Target, the ArnR1-like winged helix-turn-helix domain-containing protein from a Thorarchaeota archaeon: MSEKEKLYKAIERAGLGDGLIGRSHGLILEALTTGDFCKSEIFDKVKGKNYLTAPQQVIRATDQLVEIGAVKAVGKRKTEYAEIGEEEEVYSITDRGRILLEDLRAKFSTFER

Starting minibinder: NELEEKFEKIYNYVYFRFFEKKAEELAASSPPPSDEEEDALFDKFFAETKDEIYEAAKKRFEKFLNN

A model of the two together, with the target as the first chain:
């Protein structure tokens, strides 16, 4: 089974079909093409775009991307403004995530609104 | 200016961490809230904690200025 077939089966299994994976997921995936980041760093990069105005919206969209295999956890680190003991999970885009990003870019001319 | 930008970054980090802890609590609920219920709970949570978030961010900013 191709990675593209695996992607769309994962989306269906997660109940995220019928357009529930959209511009906001594209923004998060684009941020993750520039490096591996924690959710707080993803939030800082994408907040205020396409209805990503509050942290739970970024958390929810990122967790959906993890659920479908488009993003994976790759470790923990302390971010720039963290204090001792405040480690966060680090996320990386996967090959499946790059396929999804290509498909989203074909569907949307821009992810920002 | 650089100080305002630094405070905004620290505020956003503290704001995010407060929400992340609350999101973990809500995800552990039985049953966990729907997306719409979660958003309403976060509106209430922010109204209840916004002063606490600000004060925590301010204290953290002061620590960075002193280092």

All structures and binding effects here are computed predictions, and none has been measured.

## Design 1: Y13F

The starting sequence is the first template, the best design so far on which each substitution is made. Y13F removes the hydroxyl from a tyrosine in binder helix 1 that rests against target S40, Y81 and A82. Against the target, Y13F makes for an essentially unchanged binder in the prediction, so the template keeps Y13.

Phenylalanine meets the same residues, suggesting that the ring does the packing. Elsewhere, binder R17 stops packing against target E88, and binder R60 loses its salt bridge to target E83, at no evident cost.

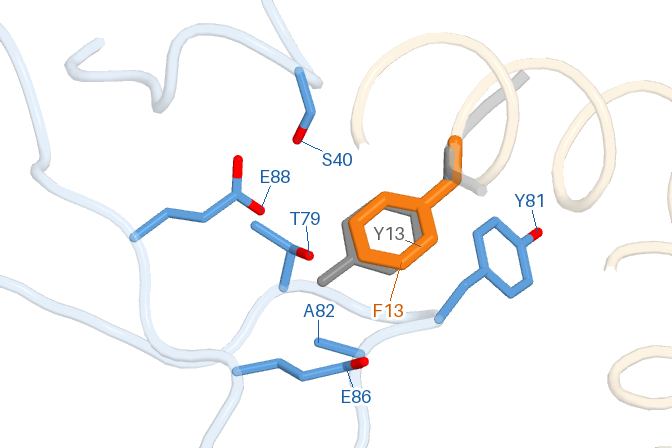
Y13F, with the old side chain in gray, the new one in orange and target residues, including S40, Y81 and A82, in blue. Throughout, dashed lines are the polar contacts of just the one model drawn; the text follows the consensus of the predictions, so the two can differ.

## Design 2: R17K

Binder R17, in helix 1, lies against target E88 and forms a salt bridge with it. With R17K included, the binder is expected to track the template closely, and the substitution is not kept.

Lysine preserves both interactions, so either positive side chain seems to serve. Binder Y13 gains a hydrogen bond to target E88, while binder K9 loses its salt bridge to target D44.

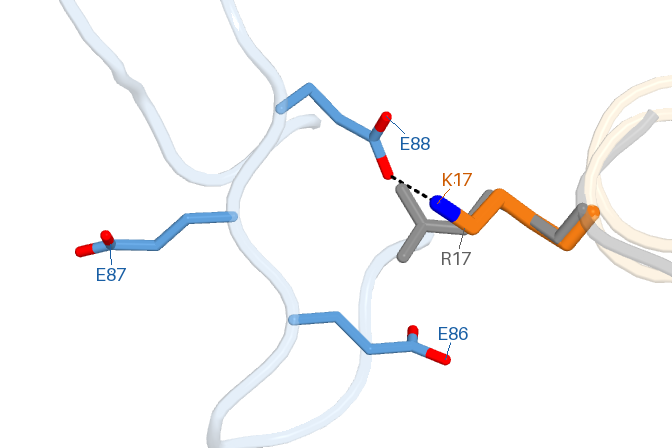
R17K beside target E86, E87 and E88.

## Design 3: F16D

Binder F16, in helix 1, nestles among target K39, S40, F43, P55 and I59. The F16D variant is predicted to be a far weaker binder than the template and is discarded.

No reliable bound arrangement emerges, so its contacts cannot be read. Aspartate probably fails because it leaves a largely nonpolar site underfilled and brings a charge that is costly to bury.

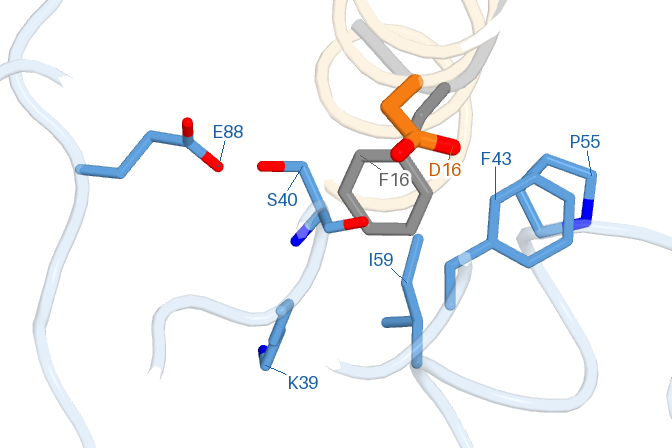
F16D laid onto the template's pose, among target K39, S40, F43, P55 and I59.

## Design 4: F16W

F16W enlarges the same binder ring, which touches target K39, S40, F43, P55 and I59. Per the model, binding after F16W moves sharply downward relative to the template. F16 stays.

Tryptophan retains those neighbors and also reaches target V58. However, binder E20 leaves target I59, and binder R17 shifts its packing from target E88 to E86, where it adds a salt bridge. The indole may be too bulky to fit without disturbing its surroundings.

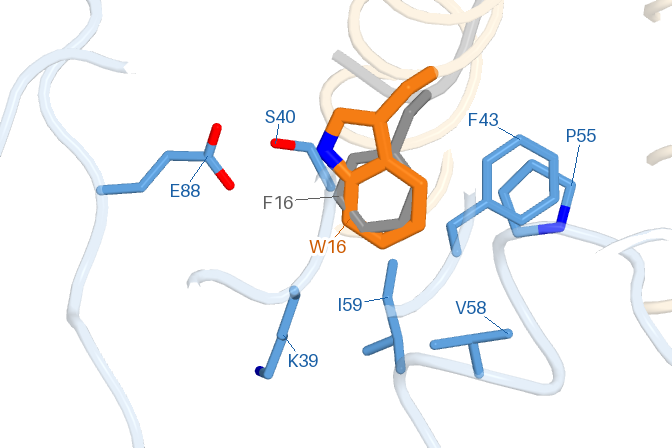
F16W among target K39, S40, F43, P55, V58 and I59.

## Design 5: F42M

Binder F42, in helix 2, leans on target Q56. The computed verdict on the F42M variant is beneficial, and it becomes the template.

Methionine also contacts Q56, and the only other difference is that binder R17 no longer packs against target E88. The contacts do not explain the gain, though a flexible, unbranched chain may fit the glutamine better than a rigid ring does.

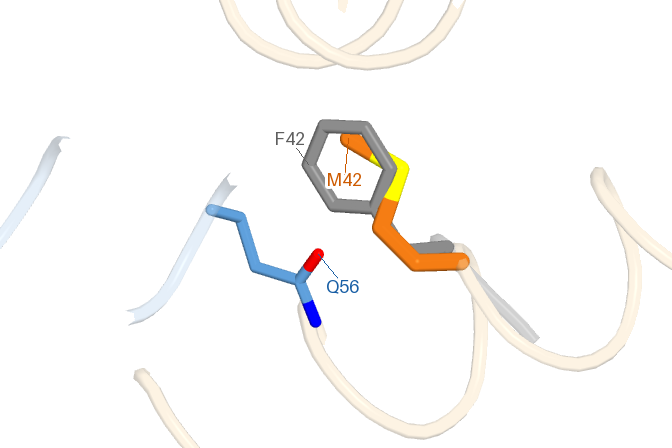
F42M next to target Q56.

## Design 6: K63R

Binder K63, late in helix 2, forms a salt bridge with target E83. If K63R is introduced, binding is predicted to stay about the same, so the template retains lysine.

Arginine makes the same bridge and no other contact changes. Its broader charged group apparently adds nothing here.

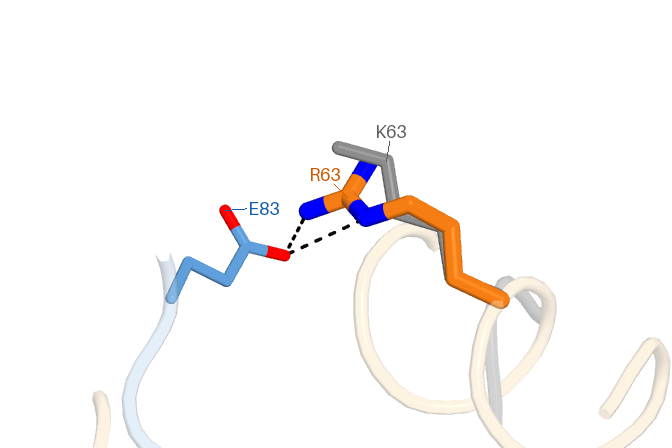
K63R next to target E83.

## Design 7: F16M

F16M puts a flexible chain where the binder's phenyl ring meets target K39, S40, F43, P55 and I59. Against the target, this makes for a binder of about the same modelled strength, and it is not carried forward.

Methionine keeps these contacts and adds target V58, so touching V58 is unlikely to be what hurts tryptophan. The site seems to need a nonpolar group of suitable size, aromatic or not. Binder N12 gains contacts with target F43 and D44, and binder Y13 with target E86, while binder E38 loses its packing against target Q56 and binder K63 its bridge to target E83.

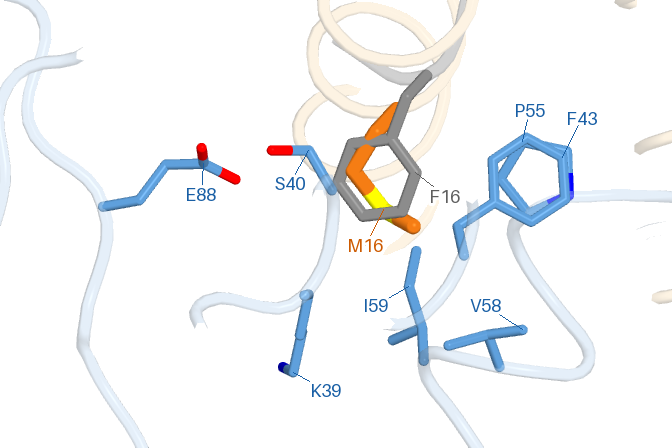
F16M among target K39, S40, F43, P55, V58 and I59.

## Design 8: F19R

Binder F19, in helix 1, sits against target P55. As long as F19R is included, the binder is expected to underperform the template by a wide margin. F19 is retained.

Arginine still reaches P55 and adds a hydrogen bond to target Q56, and binder R17 regains its packing against target E88. Aromatic faces pair well with proline rings, and a charged, strongly hydrated side chain is probably a poor replacement despite the extra bond.

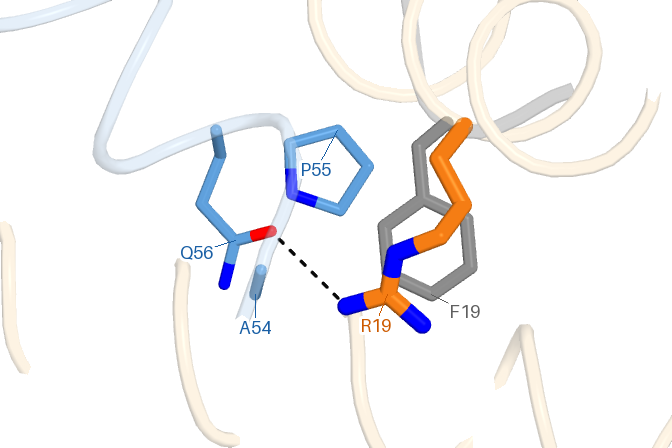
F19R near target A54, P55 and Q56.

## Design 9: D39L

Binder D39, in helix 2, makes a hydrogen bond to target Q56 and a salt bridge to target R60. The D39L variant is computed to be a much weaker binder than the template and is dropped.

Leucine only grazes Q56 and can form neither polar interaction, which likely explains the loss. A new hydrogen bond from binder N12 to target D44 does not compensate.

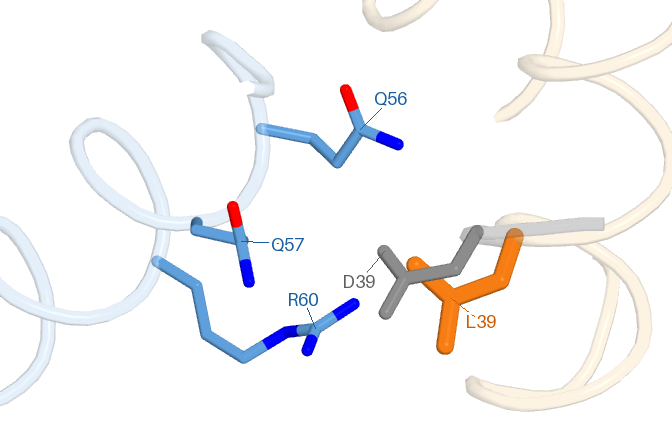
D39L facing target Q56, Q57 and R60.

## Design 10: E38T

The adjacent binder residue, E38, lies along target Q56 and pairs with the charge of target R60. Modelled binding after E38T moves downward relative to the template, which keeps E38.

Threonine makes only marginal contact with either residue, and is probably too short, as well as uncharged, to replace glutamate. The hydrogen bond from binder N12 to target D44 appears here too.

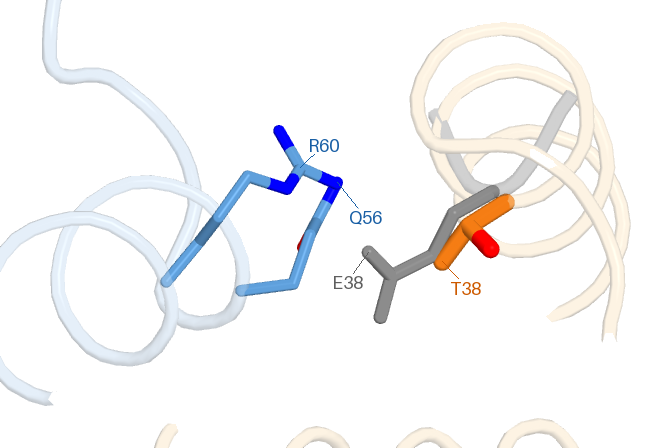
E38T facing target Q56 and R60.

## Design 11: K6T

Binder K6, early in helix 1, forms a salt bridge with target E80 and rests on target Y81. The predicted verdict on K6T is inconsequential, and the template stands.

Threonine loses the bridge and just brushes Y81, while binder N12 again bonds to target D44. Either the lysine contributes little or the new bond offsets its loss.

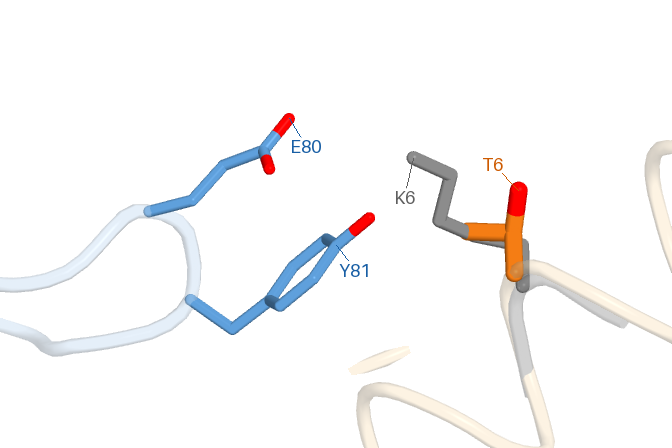
K6T beside target E80 and Y81.

## Design 12: D35A

Binder D35, in helix 2, touches target R60 and forms a salt bridge with it. If D35A is introduced, binding is expected to remain about level. D35 stays in the template.

Alanine keeps the packing without the bridge, and binder K6 also loses its bridge to target E80. The charge at position 35 seems dispensable, perhaps because binder E38 and D39 already engage the same arginine.

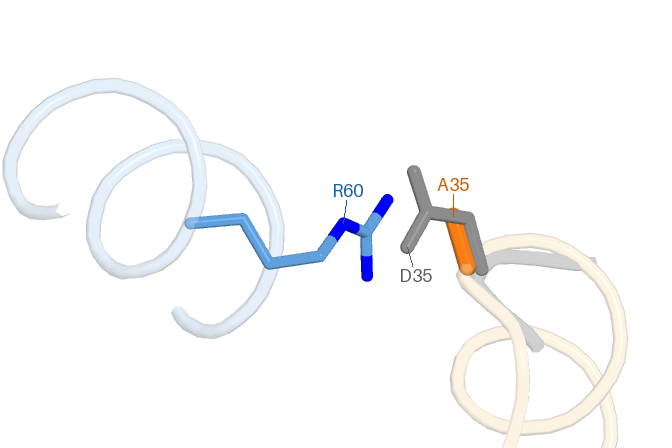
D35A next to target R60.

## Design 13: D35L

D35L places a larger nonpolar side chain where the binder's aspartate contacts and bridges to target R60. Against the target, it makes for a worse binder in the prediction and is set aside.

Leucine still touches that arginine, and binder R17 packs against target E88 again. Since alanine is tolerated, the missing charge alone cannot explain the decline. Leucine's branched bulk may crowd target R60 or shield it from water.

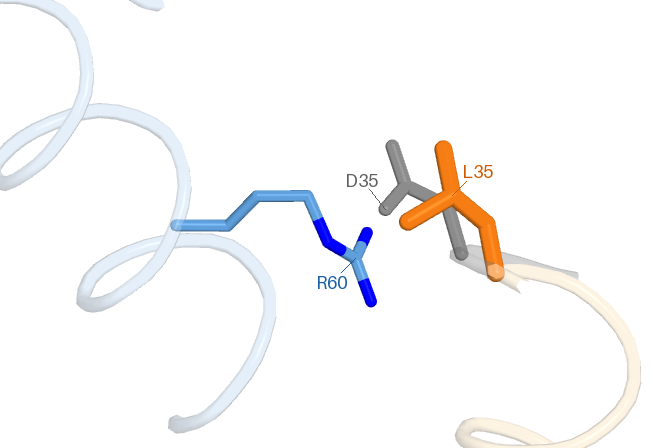
D35L next to target R60.

## Design 14: K9Y

Binder K9, in helix 1, forms a salt bridge with target D44 and lies against target Y81. With K9Y included, the binder is predicted to underperform the template, so K9 remains.

Tyrosine holds the Y81 contact but loses the bridge. That bridge also disappears in design 2 without penalty, so the cause may instead be the ring's bulk or the removal of positive charge near an acidic surface.

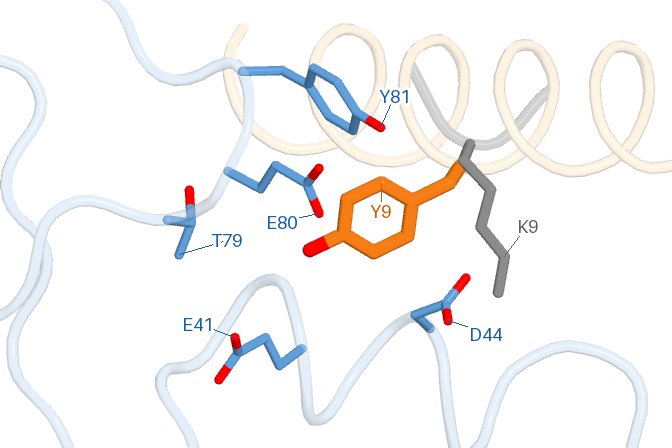
K9Y near target E41, D44, E80 and Y81.

## Design 15: M42L

Binder M42, in place since design 5, packs against target Q56. The M42L variant is modelled as a far weaker binder than the template, and methionine is kept.

Leucine still contacts Q56, but binder E38 loses its packing there while binder F19 gains some, and binder R17 returns to target E88. Phenylalanine, methionine and leucine all touch Q56 yet fare differently, which points to shape. The branched leucine may disturb how neighboring side chains surround the glutamine.

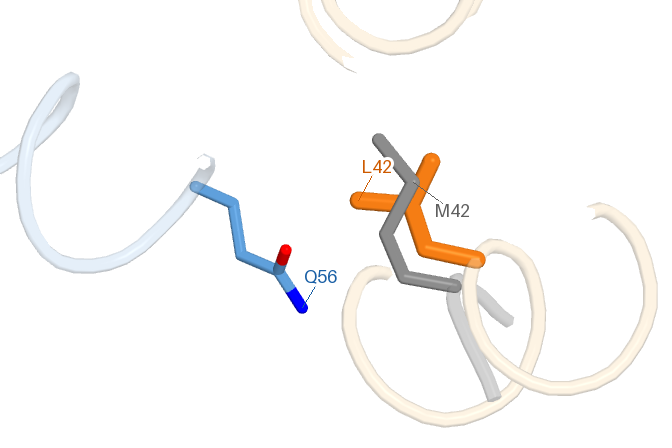
M42L next to target Q56.

## Design 16: R17K

R17K is now made on the M42 template, where binder R17 only skims target E86 and E88. Per the model, binding moves neither up nor down to any real extent, and R17 stays.

Lysine forms a salt bridge with E88. As in design 2, binder Y13 gains a hydrogen bond to target E88 and binder K9 loses its bridge to target D44. These exchanges may cancel, or each may be worth little.

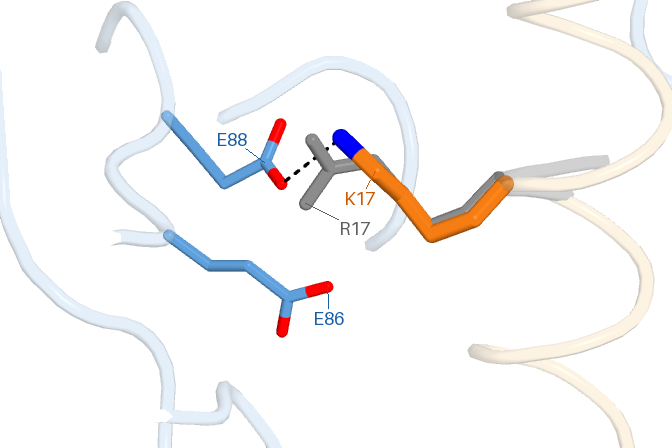
R17K beside target E86 and E88.

## Design 17: Y15E

Binder Y15, in helix 1, rests against target F43 and P55. The computed verdict on the Y15E variant is beneficial, and it becomes the template.

Glutamate keeps both contacts and adds a salt bridge to target K47, a plausible source of the gain. Binder E20 also no longer sits close to the like charge of target E88, which may help. Binder N12 gains packing against target F43 and a hydrogen bond to target D44, and binder Y13 bonds to target E86, although these same contacts accompany F16M without net benefit.

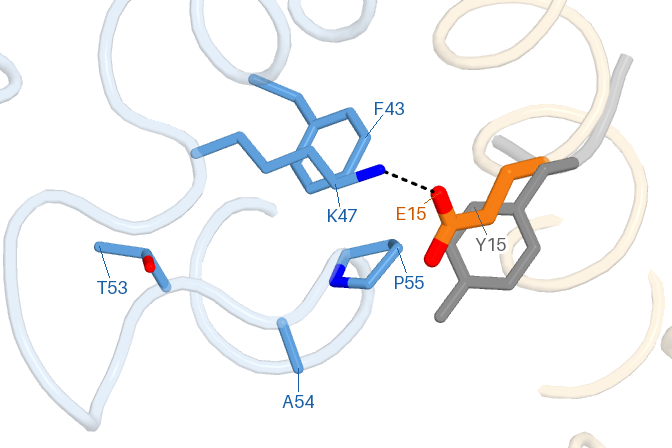
Y15E among target F43, K47 and P55.

## Final design

Design 17, carrying Y15E and F42M, is the best overall and is predicted to bind far better than the starting sequence, with a confidently modelled interface.

Final sequence: NELEEKFEKIYNYVEFRFFEKKAEELAASSPPPSDEEEDALMDKFFAETKDEIYEAAKKRFEKFLNN

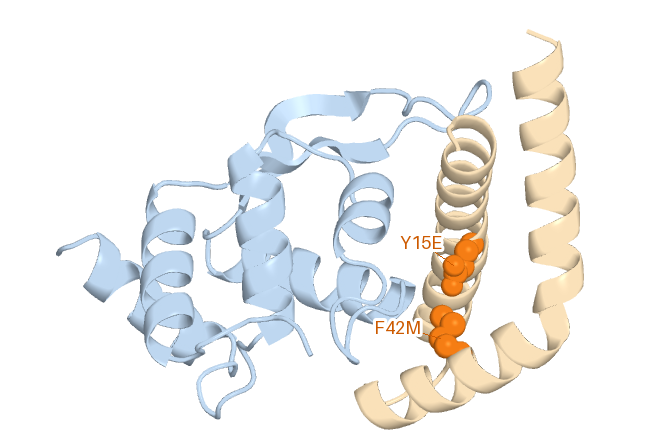
The final complex, with the target in pale blue, the binder in pale orange and the substituted side chains, E15 and M42, as orange spheres.

## What the target wants

On binder helix 1, the predictions favor well-sized nonpolar packing around target F43, P55 and I59. Position 16 accepts phenylalanine or methionine, but not aspartate or tryptophan, and position 19 strongly prefers phenylalanine to arginine. Glutamate at 15 keeps its packing while pairing with target K47, and lysine at 9 fares better than tyrosine.

On binder helix 2, they favor glutamate at 38 and especially aspartate at 39, facing target Q56 and R60. At position 42, methionine suits target Q56 better than phenylalanine and far better than leucine. Leucine is also best avoided at 35 and 39.

Binder K6T, Y13F, R17K, D35A and K63R each leave predicted binding about level. Extra contacts alone are a poor guide, since the predictions appear to reward side chains whose size, shape and charge match the local surface.